# Side-chain substitutions in a minibinder against a Kribbella recombinase-domain protein

The surface covered by the binder comprised two helices and their neighbouring loops, with leucine, valine, alanine and phenylalanine side chains bordered by polar and charged groups. It belonged to a resolvase/invertase-type recombinase catalytic domain-containing protein from Kribbella. All structures and outcomes described here were computational predictions, and none was checked by experiment.

Target sequence: MNPADDLDEELFDDVTRPLLVGYIRRGLLSTEDEIAELETDMAVFARLEGYSMGYTYVEYSERTSAALEALVASIGNQENVAVVIPSPLHFLSTAGPLNLRQAFEQATGARVHLLAL

Starting binder, 74 residues: SEEAEELLELLDILERILRLFYKFYKRRRRRERRRRGGGDEEEEEEEEEADIQFARIINETLEYIRRMRKALRQ

Structure prediction before any mutation:
Amino acid sequence: MNPADDLDEELFDDVTRPLLVGYIRRGLLSTEDEIAELETDMAVFARLEGYSMGYTYVEYSERTSAALEALVASIGNQENVAVVIPSPLHFLSTAGPLNLRQAFEQATGARVHLLAL
Amino acid sequence: SEEAEELLELLDILERILRLFYKFYKRRRRRERRRRGGGDEEEEEEEEEADIQFARIINETLEYIRRMRKALRQ
């Protein structure tokens, strides 16, 4: 165990790091390799913004919402959870006047961050 | 047509998501009221207005989906 790892754990381990979980719709990506790239970007975001990086949910089928449902269930009643998505399109933002990001935040209490603005 | 079937599937997904969001919203709000044990009148009024607005947005969107679904099926 090197000293840098011990210091990082002591600084963030006990008290204050909220959990960050990721969500990706595979169908919006050109290649499978982009998932790993996005997961890396999400982990960097978590480190820079003071989060502990958790699980990344990937929706592989355009015909289901099973991964989104699992994400919502995983948040449950936790108060210190946030979500990160690559862009607003990953939350089906174009299907009408509804702001799905805002609705998700109101439903779950979890803040939704965007990797790309 | 294939295009109509794809749109109907998208509408089905959206409806499932909206119902999921409303279910979790109600669950979260119920837990918050129990933990707090009640607030002052002004705070409760603001919370009731937020609840009404969220339900309105969900219901308006569900009605939009119903109309779109009917139009696609003729």
């Amino acid at each position: 165990m090197n000293p840098a790892d011990d210091l990082d754990e002591e600084l963030f381990d006990d008290v204050t790091r909220p959990l960050l979980v990721g969500y990706i719709r595979r169908g919006l990506l050109s290649t499978e390799d982009e998932i790993a790239e996005l997961e890396t970007d999400m982990a960097v975001f978590a480190r820079l913004e003071g989060y502990s990086m958790g699980y990344t949910y990937v929706e592989y089928s355009e015909r289901t919402s099973a991964a989104l449902e699992a994400l919502v269930a995983s948040i449950g009643n936790q108060e210190n959870v946030a979500v990160v998505i690559p862009s607003p399109l990953h939350f089906l933002s174009t299907a009408g006047p509804l702001n799905l990001r805002q609705a998700f935040e109101q439903a779950t209490g979890a803040r939704v961050h965007l990797l790309a603005l | 047509s294939e295009e109509a079937e794809e749109l109907l599937e998208l509408l089905d997904i959206l409806e499932r998501i909206l119902r999921l969001f409303y279910k979790f919203y109600k669950r979260r709000r119920r837990r918050e009221r129990r933990r707090r044990g009640g607030g002052d009148e002004e705070e409760e009024e603001e919370e009731e207005e937020a609840d009404i607005q969220f339900a309105r947005i969900i219901n308006e969107t569900l009605e939009y989906i119903r109309r779109m679904r009917k139009a696609l099926r003729q």

The binder's first helix made most of the initial contacts. Its Ile17 lay against target Ser65 and Leu68, and its Phe21 against Ala103, Phe104 and Ala107, while its Glu9, Arg16 and Arg35 formed salt bridges with target Arg63, Glu69 and Glu79, respectively. The second helix covered target Leu98, Ala103 and Gln106. Each round was compared with the reference, the best design up to that point.

## Round 1: F54R+I57T

F54R+I57T was expected to hurt greatly and was discarded. Binder Phe54 had rested on target Ala103 and Gln106, and Ile57 on target Leu98. The variant could not be placed reliably, perhaps because charged and polar groups had replaced two hydrophobic contacts at once.

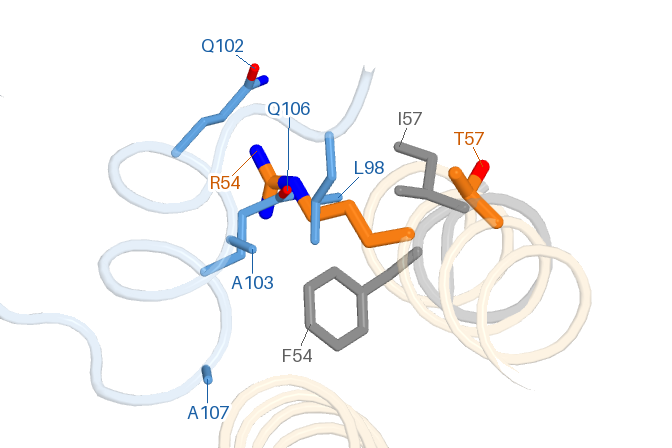
F54R+I57T, overlaid on the earlier pose near target Leu98, Ala103 and Gln106, with old side chains in gray, new ones in orange and target residues in blue. Here and below, any dashes link polar atoms that lie close in one sampled model; the description keeps to bonds found in a majority of the models.

## Round 2: R16H+I17Q+T61V

Together, R16H+I17Q+T61V were expected to hurt severely. They removed the arginine paired with target Glu69, the isoleucine against Ser65 and Leu68, and the threonine against Leu98. No dependable pose emerged, so the cost of a polar glutamine beside target Leu68 remained only one possible explanation.

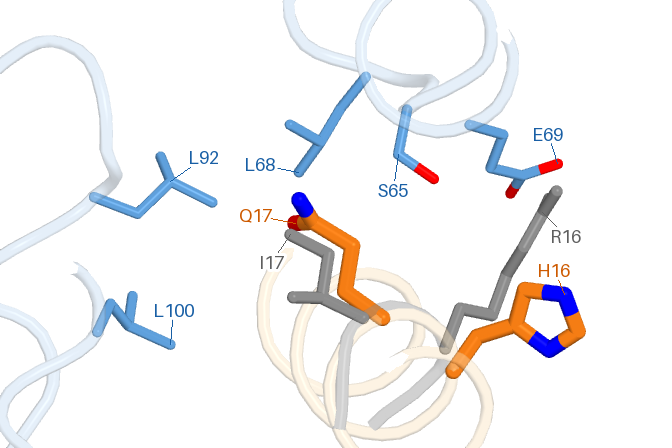
I17Q and R16H, overlaid on the earlier pose near target Ser65, Leu68 and Glu69.

## Round 3: L14F+F21Q

L14F+F21Q was also expected to hurt badly. Binder Leu14 had touched target Leu92 and Ala95, and Phe21 had covered the nonpolar patch around target Phe104. An amide probably suited that patch poorly, although the variant's placement was too uncertain to reveal new contacts.

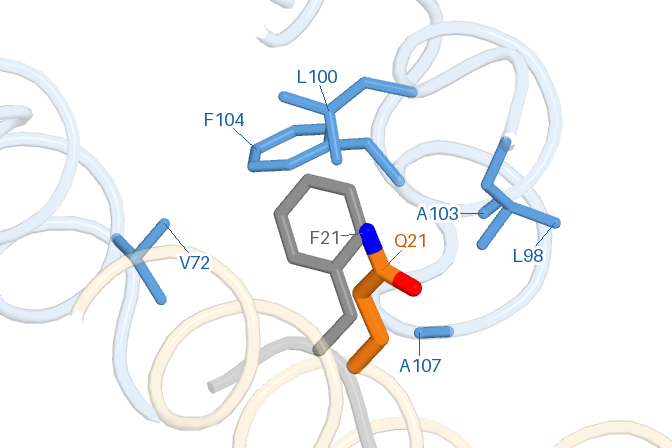
F21Q beside target Ala103, Phe104 and Ala107.

## Round 4: I13L+T61Q

I13L+T61Q was expected to help and became the reference. Binder Leu13 kept isoleucine's contact with target Arg63 and added Thr64 and Leu92. Binder Gln61, longer than threonine, stayed on target Leu98 and reached Asn99, hydrogen-bonding to its backbone. Elsewhere, binder Ile17 and Leu18 gained target Leu100, and binder Arg16 exchanged its salt bridge for a hydrogen bond to the Arg63 backbone. Fuller engagement of both target loops plausibly explained the gain, but neither substitution was tested alone.

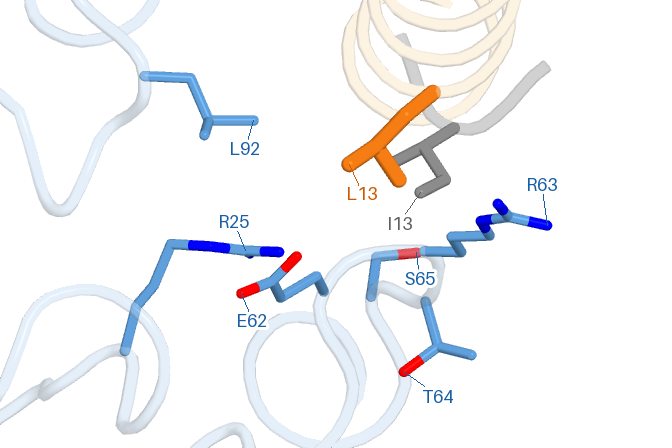
I13L beside target Arg63, Thr64 and Leu92.

## Round 5: L14Q+E47D

The pair L14Q+E47D was expected to help and was carried forward. Like the leucine before it, binder Gln14 lay against target Leu92 and Leu100, but it added hydrogen bonds to Thr94 and the Leu92 backbone. Glutamine can pack through its methylene groups while bonding through its amide. Binder position 47 made no lasting target contact in either form, making Gln14 the likelier, though unproven, contributor.

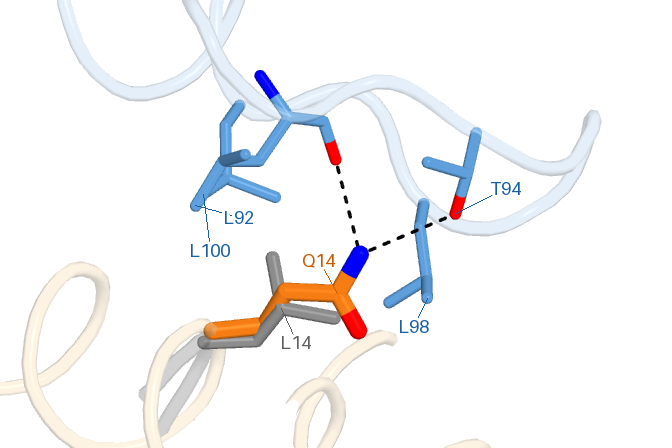
L14Q beside target Leu92, Thr94 and Leu100.

## Round 6: L13K+F24M

L13K+F24M was expected to hurt. Binder Lys13 hydrogen-bonded to the backbone of target Glu62 and Thr64 but gave up Leu92, and binder Gln14 traded its two hydrogen bonds for one to target Ser93. Binder Met24 retained target Val72 and Gly76 while losing Ala107 and Thr108. The new polar contacts apparently did not repay these losses.

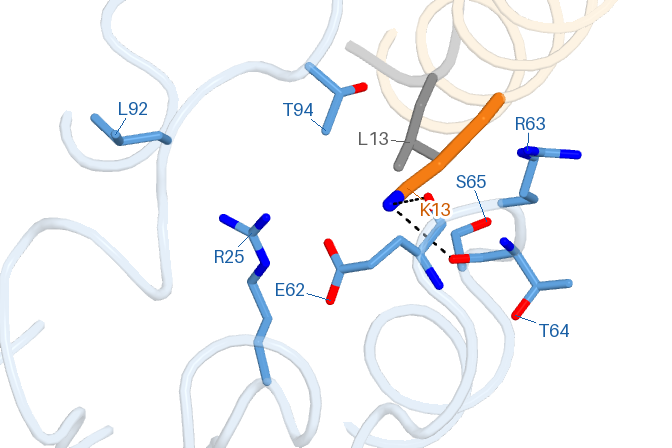
L13K beside target Glu62, Thr64 and Leu92.

## Round 7: L18A+L20Q+F21L

Combining L18A+L20Q+F21L was expected to hurt greatly. Binder Ala18 no longer reached target Leu100, and Gln20 only grazed target Glu69. Binder Leu21 kept target Ala103 and Phe104 and gained Ala107, but lost Leu68 and Leu100. Removing so much nonpolar bulk from one stretch of helix probably left the interface underfilled.

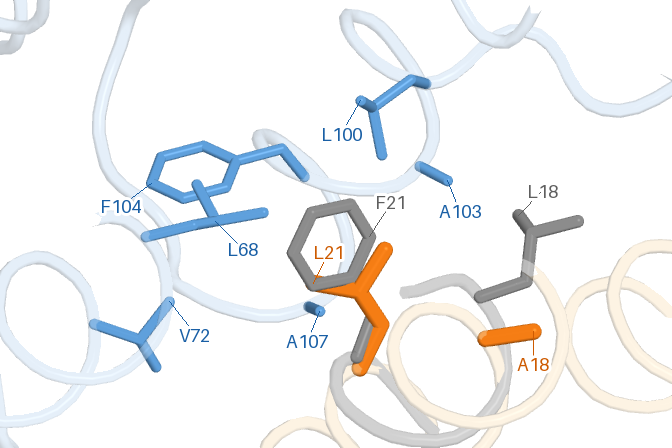
F21L and L18A beside target Leu68, Leu100 and Phe104.

## Round 8: L13N+Q14F+Y64F

L13N+Q14F+Y64F was expected to hurt, and the reference stood. Binder Asn13 left target Leu92 and hydrogen-bonded to Ser65. Binder Phe14 lay along target Ser93, Ala95, Gly96 and Leu98 without glutamine's hydrogen bonds, while Phe64 kept target Pro97 and exchanged Leu98 for Gly96. Disengagement from target Leu92 and Thr94 was a plausible cause.

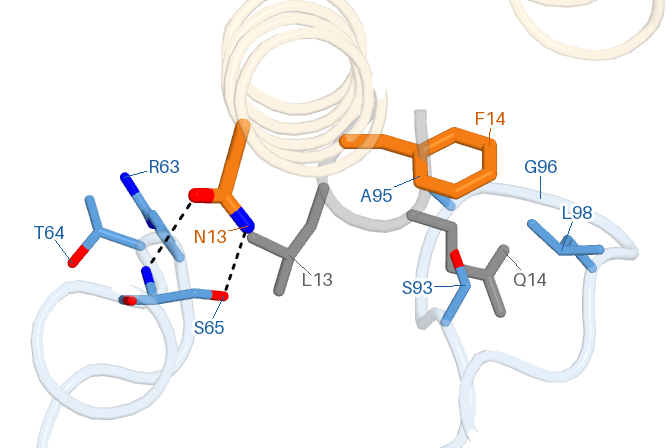
Q14F and L13N beside target Ser65, Ser93 and Ala95.

## Round 9: L10V+Y64V

Introducing two valines, L10V+Y64V, was expected to hurt. Binder Val10 lost leucine's contact with target Leu92, and Gln14 lost its bond to target Thr94. Binder Val64 still touched target Pro97 and Leu98, so the contacts pointed toward position 10, although valine's low helix propensity could have mattered at either site.

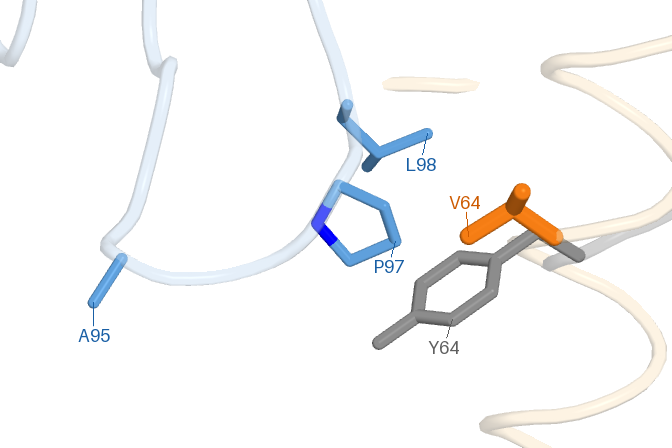
Y64V beside target Ala95, Pro97 and Leu98.

## Round 10: F21L+R28K+Q61E

F21L+R28K+Q61E was likewise expected to hurt. Binder Arg28 had hydrogen-bonded to the backbone of target Gln106 and Ala107, whereas lysine bonded only to that of Thr108. Binder Glu61 preserved the bond to target Asn99 but not the packing against it, and Leu21 again lost target Leu68 and Leu100. Any of these losses could have contributed.

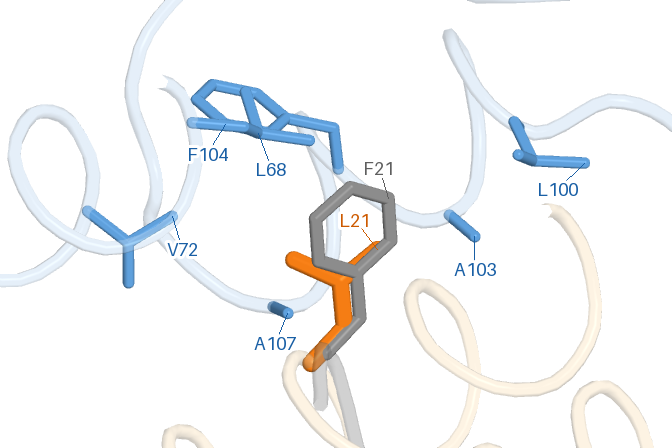
F21L beside target Ala103, Phe104 and Ala107.

## Round 11: L13Q+L18W+F21I

The set L13Q+L18W+F21I was expected to hurt severely. Binder Trp18 spread from target Leu100 onto Leu98 and Ala103, Ile21 lost target Leu68 and Phe104, and Gln13 hydrogen-bonded to target Thr64 and Ser65. The binder shifted, possibly to accommodate the bulky indole, and its residues 13 and 14 both came off target Leu92.

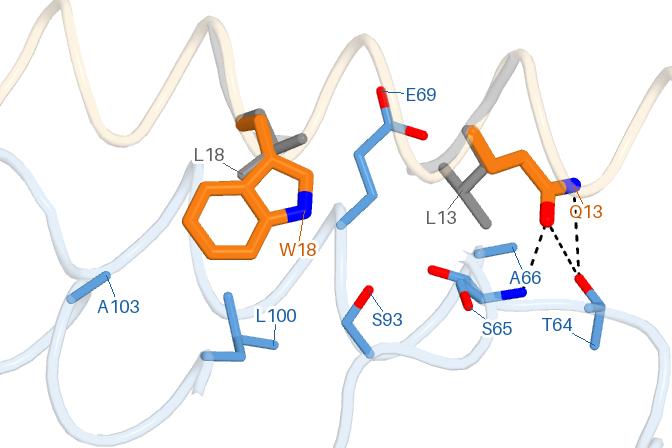
L13Q and L18W near target Thr64, Ser65 and Leu100, with the old binder overlaid on the new pose.

## Round 12: L13Y+I57V

L13Y+I57V was expected to hurt greatly. Binder Tyr13 touched target Arg63 and Thr64 but not Leu92, and the shorter Val57 merely brushed target Gln102 and Gln106. Binder Gln14 also lost packing and its bond to target Thr94, suggesting that the aromatic ring had unsettled its neighbour.

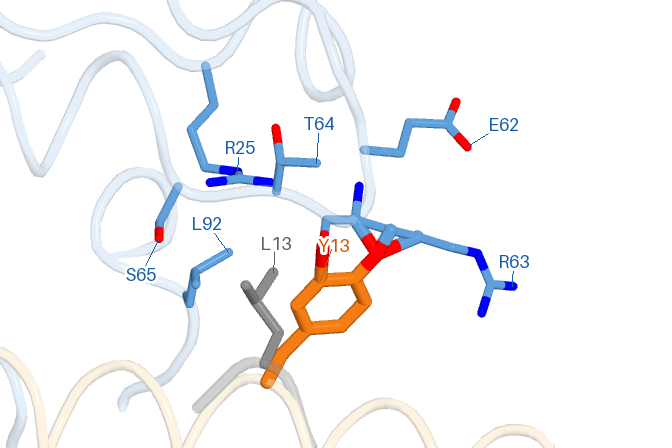
L13Y beside target Arg63, Thr64 and Leu92.

## Round 13: F24N+R28W

Pairing F24N+R28W was expected to hurt badly. Of the target residues under binder Phe24, asparagine retained only Val72. Binder Trp28 covered the vacated target Gly76, Ala107 and Thr108 but lacked arginine's backbone hydrogen bonds. Coverage alone seemed insufficient at the end of this target helix, where exposed carbonyls would suit a positively charged donor.

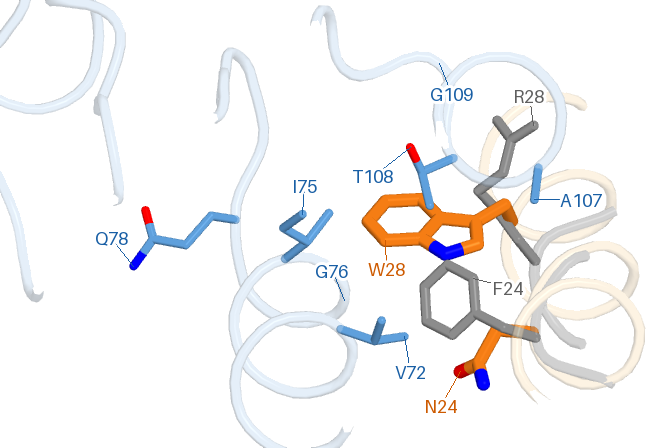
R28W and F24N beside target Val72, Gly76, Ala107 and Thr108.

## Round 14: Q14S+Y25M

Q14S+Y25M was expected to hurt by a wide margin. Binder Ser14 kept only target Leu100, presumably being too short to bond with Leu92 and Thr94. Binder Met25 touched target Ala107 as tyrosine had, so any cost of that substitution was not evident from the contacts.

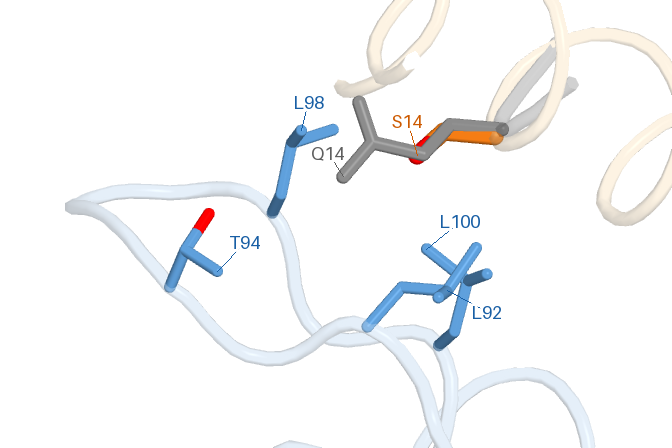
Q14S beside target Leu92, Thr94 and Leu100.

## Round 15: E9W+F21V

E9W+F21V was expected to hurt. Binder Trp9 lay against target Glu62 and Arg63, sacrificing the salt bridge to the latter. Binder Val21 held target Ala103 and Phe104 but lost Leu68 and Leu100. The missing charge pair, the smaller side chain or both may have been responsible.

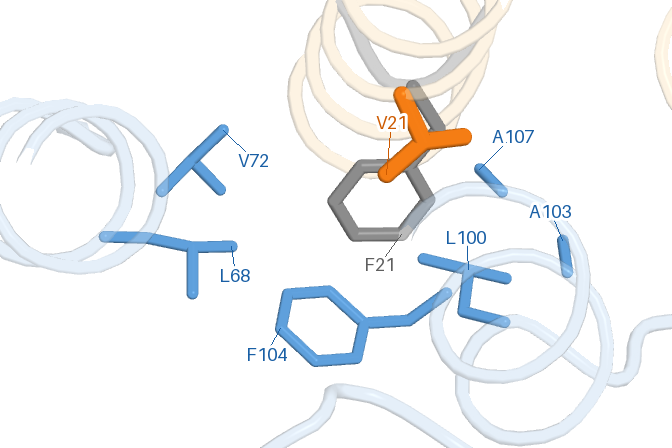
F21V beside target Leu68, Ala103 and Phe104.

## Round 16: L20F+F21L+F24V

L20F+F21L+F24V was expected to help and became the reference. Binder Phe20 stayed on target Glu69 and added Val72, Leu21 covered target Ala103, Phe104 and Ala107, and Val24 kept target Val72 and Ala107. Binder Phe54 also regained target Ala103.

F21L had made the same contacts in two rejected variants, so its accompanying substitutions appeared decisive. Here binder Leu18 and Arg28 were intact, and the larger residue at position 20 may have offset the smaller ones at 21 and 24.

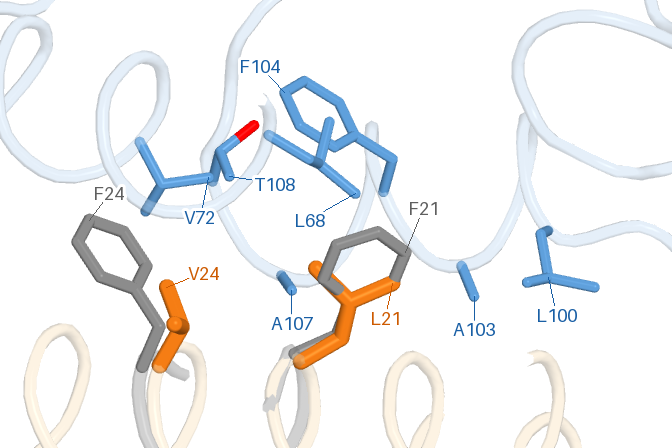
F21L and F24V beside target Val72, Phe104 and Ala107.

## Round 17: E48A+Y64F

E48A+Y64F was expected to make essentially no difference and was not retained. Binder position 48 had no persistent target contact before or after, and Phe64 lay on target Pro97 and Leu98 as tyrosine had. The hydroxyl therefore appeared dispensable.

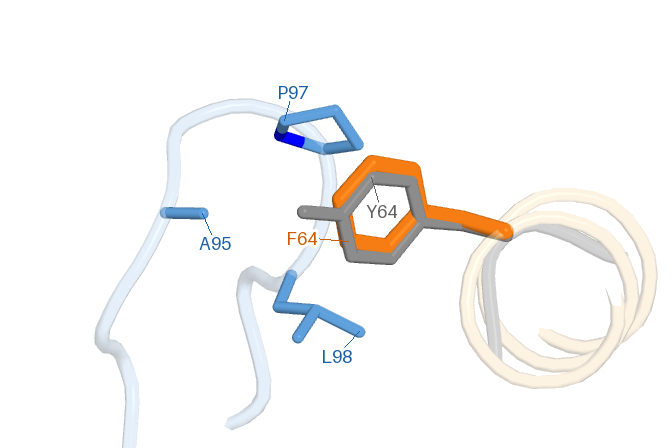
Y64F beside target Pro97 and Leu98.

## The design carrying I13L+L14Q+L20F+F21L+F24V+E47D+T61Q

The best design came from round 16 and included the substitutions of rounds 4 and 5. Together they were expected to help greatly relative to the start, and the interface was predicted with confidence.

Final binder: SEEAEELLELLDLQERILRFLYKVYKRRRRRERRRRGGGDEEEEEEDEEADIQFARIINEQLEYIRRMRKALRQ

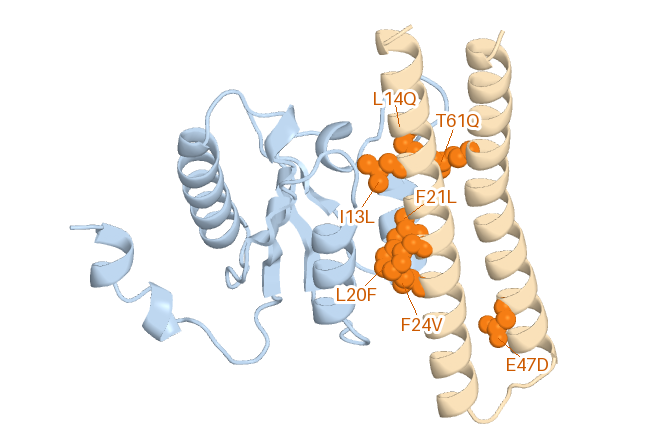
The final complex, with the target in pale blue, the binder in pale orange and side chains differing from the start as orange spheres.

## What the predictions favored

Because substitutions always came in groups, preferences at single positions remained inferences. The predictions favored a hydrophobic centre on the binder's first helix: Ile17 and Leu18 against target Leu100, and Phe20, Leu21 and Val24 across target Val72, Ala103, Phe104 and Ala107. Binder positions 21 and 24 did not need aromatic rings when position 20 carried one. At target Leu92, the favored arrangement was leucine at binder positions 10 and 13, beside a glutamine at 14 long enough to hydrogen-bond to the loop.

Polar side chains framed this centre, with binder Glu9 paired to target Arg63, and binder Arg28 and Gln61 bonded to the target backbone at Gln106–Ala107 and Asn99, respectively. On the binder's second helix, the predictions favored keeping hydrophobic residues at 54 and 57 and accepted either tyrosine or phenylalanine at 64.

The changes to avoid, on this evidence, were polar residues in the hydrophobic centre, much smaller or larger side chains at binder position 18, replacement of binder Gln14 or Arg28, and new hydrogen bonds gained at the expense of contact with target Leu92.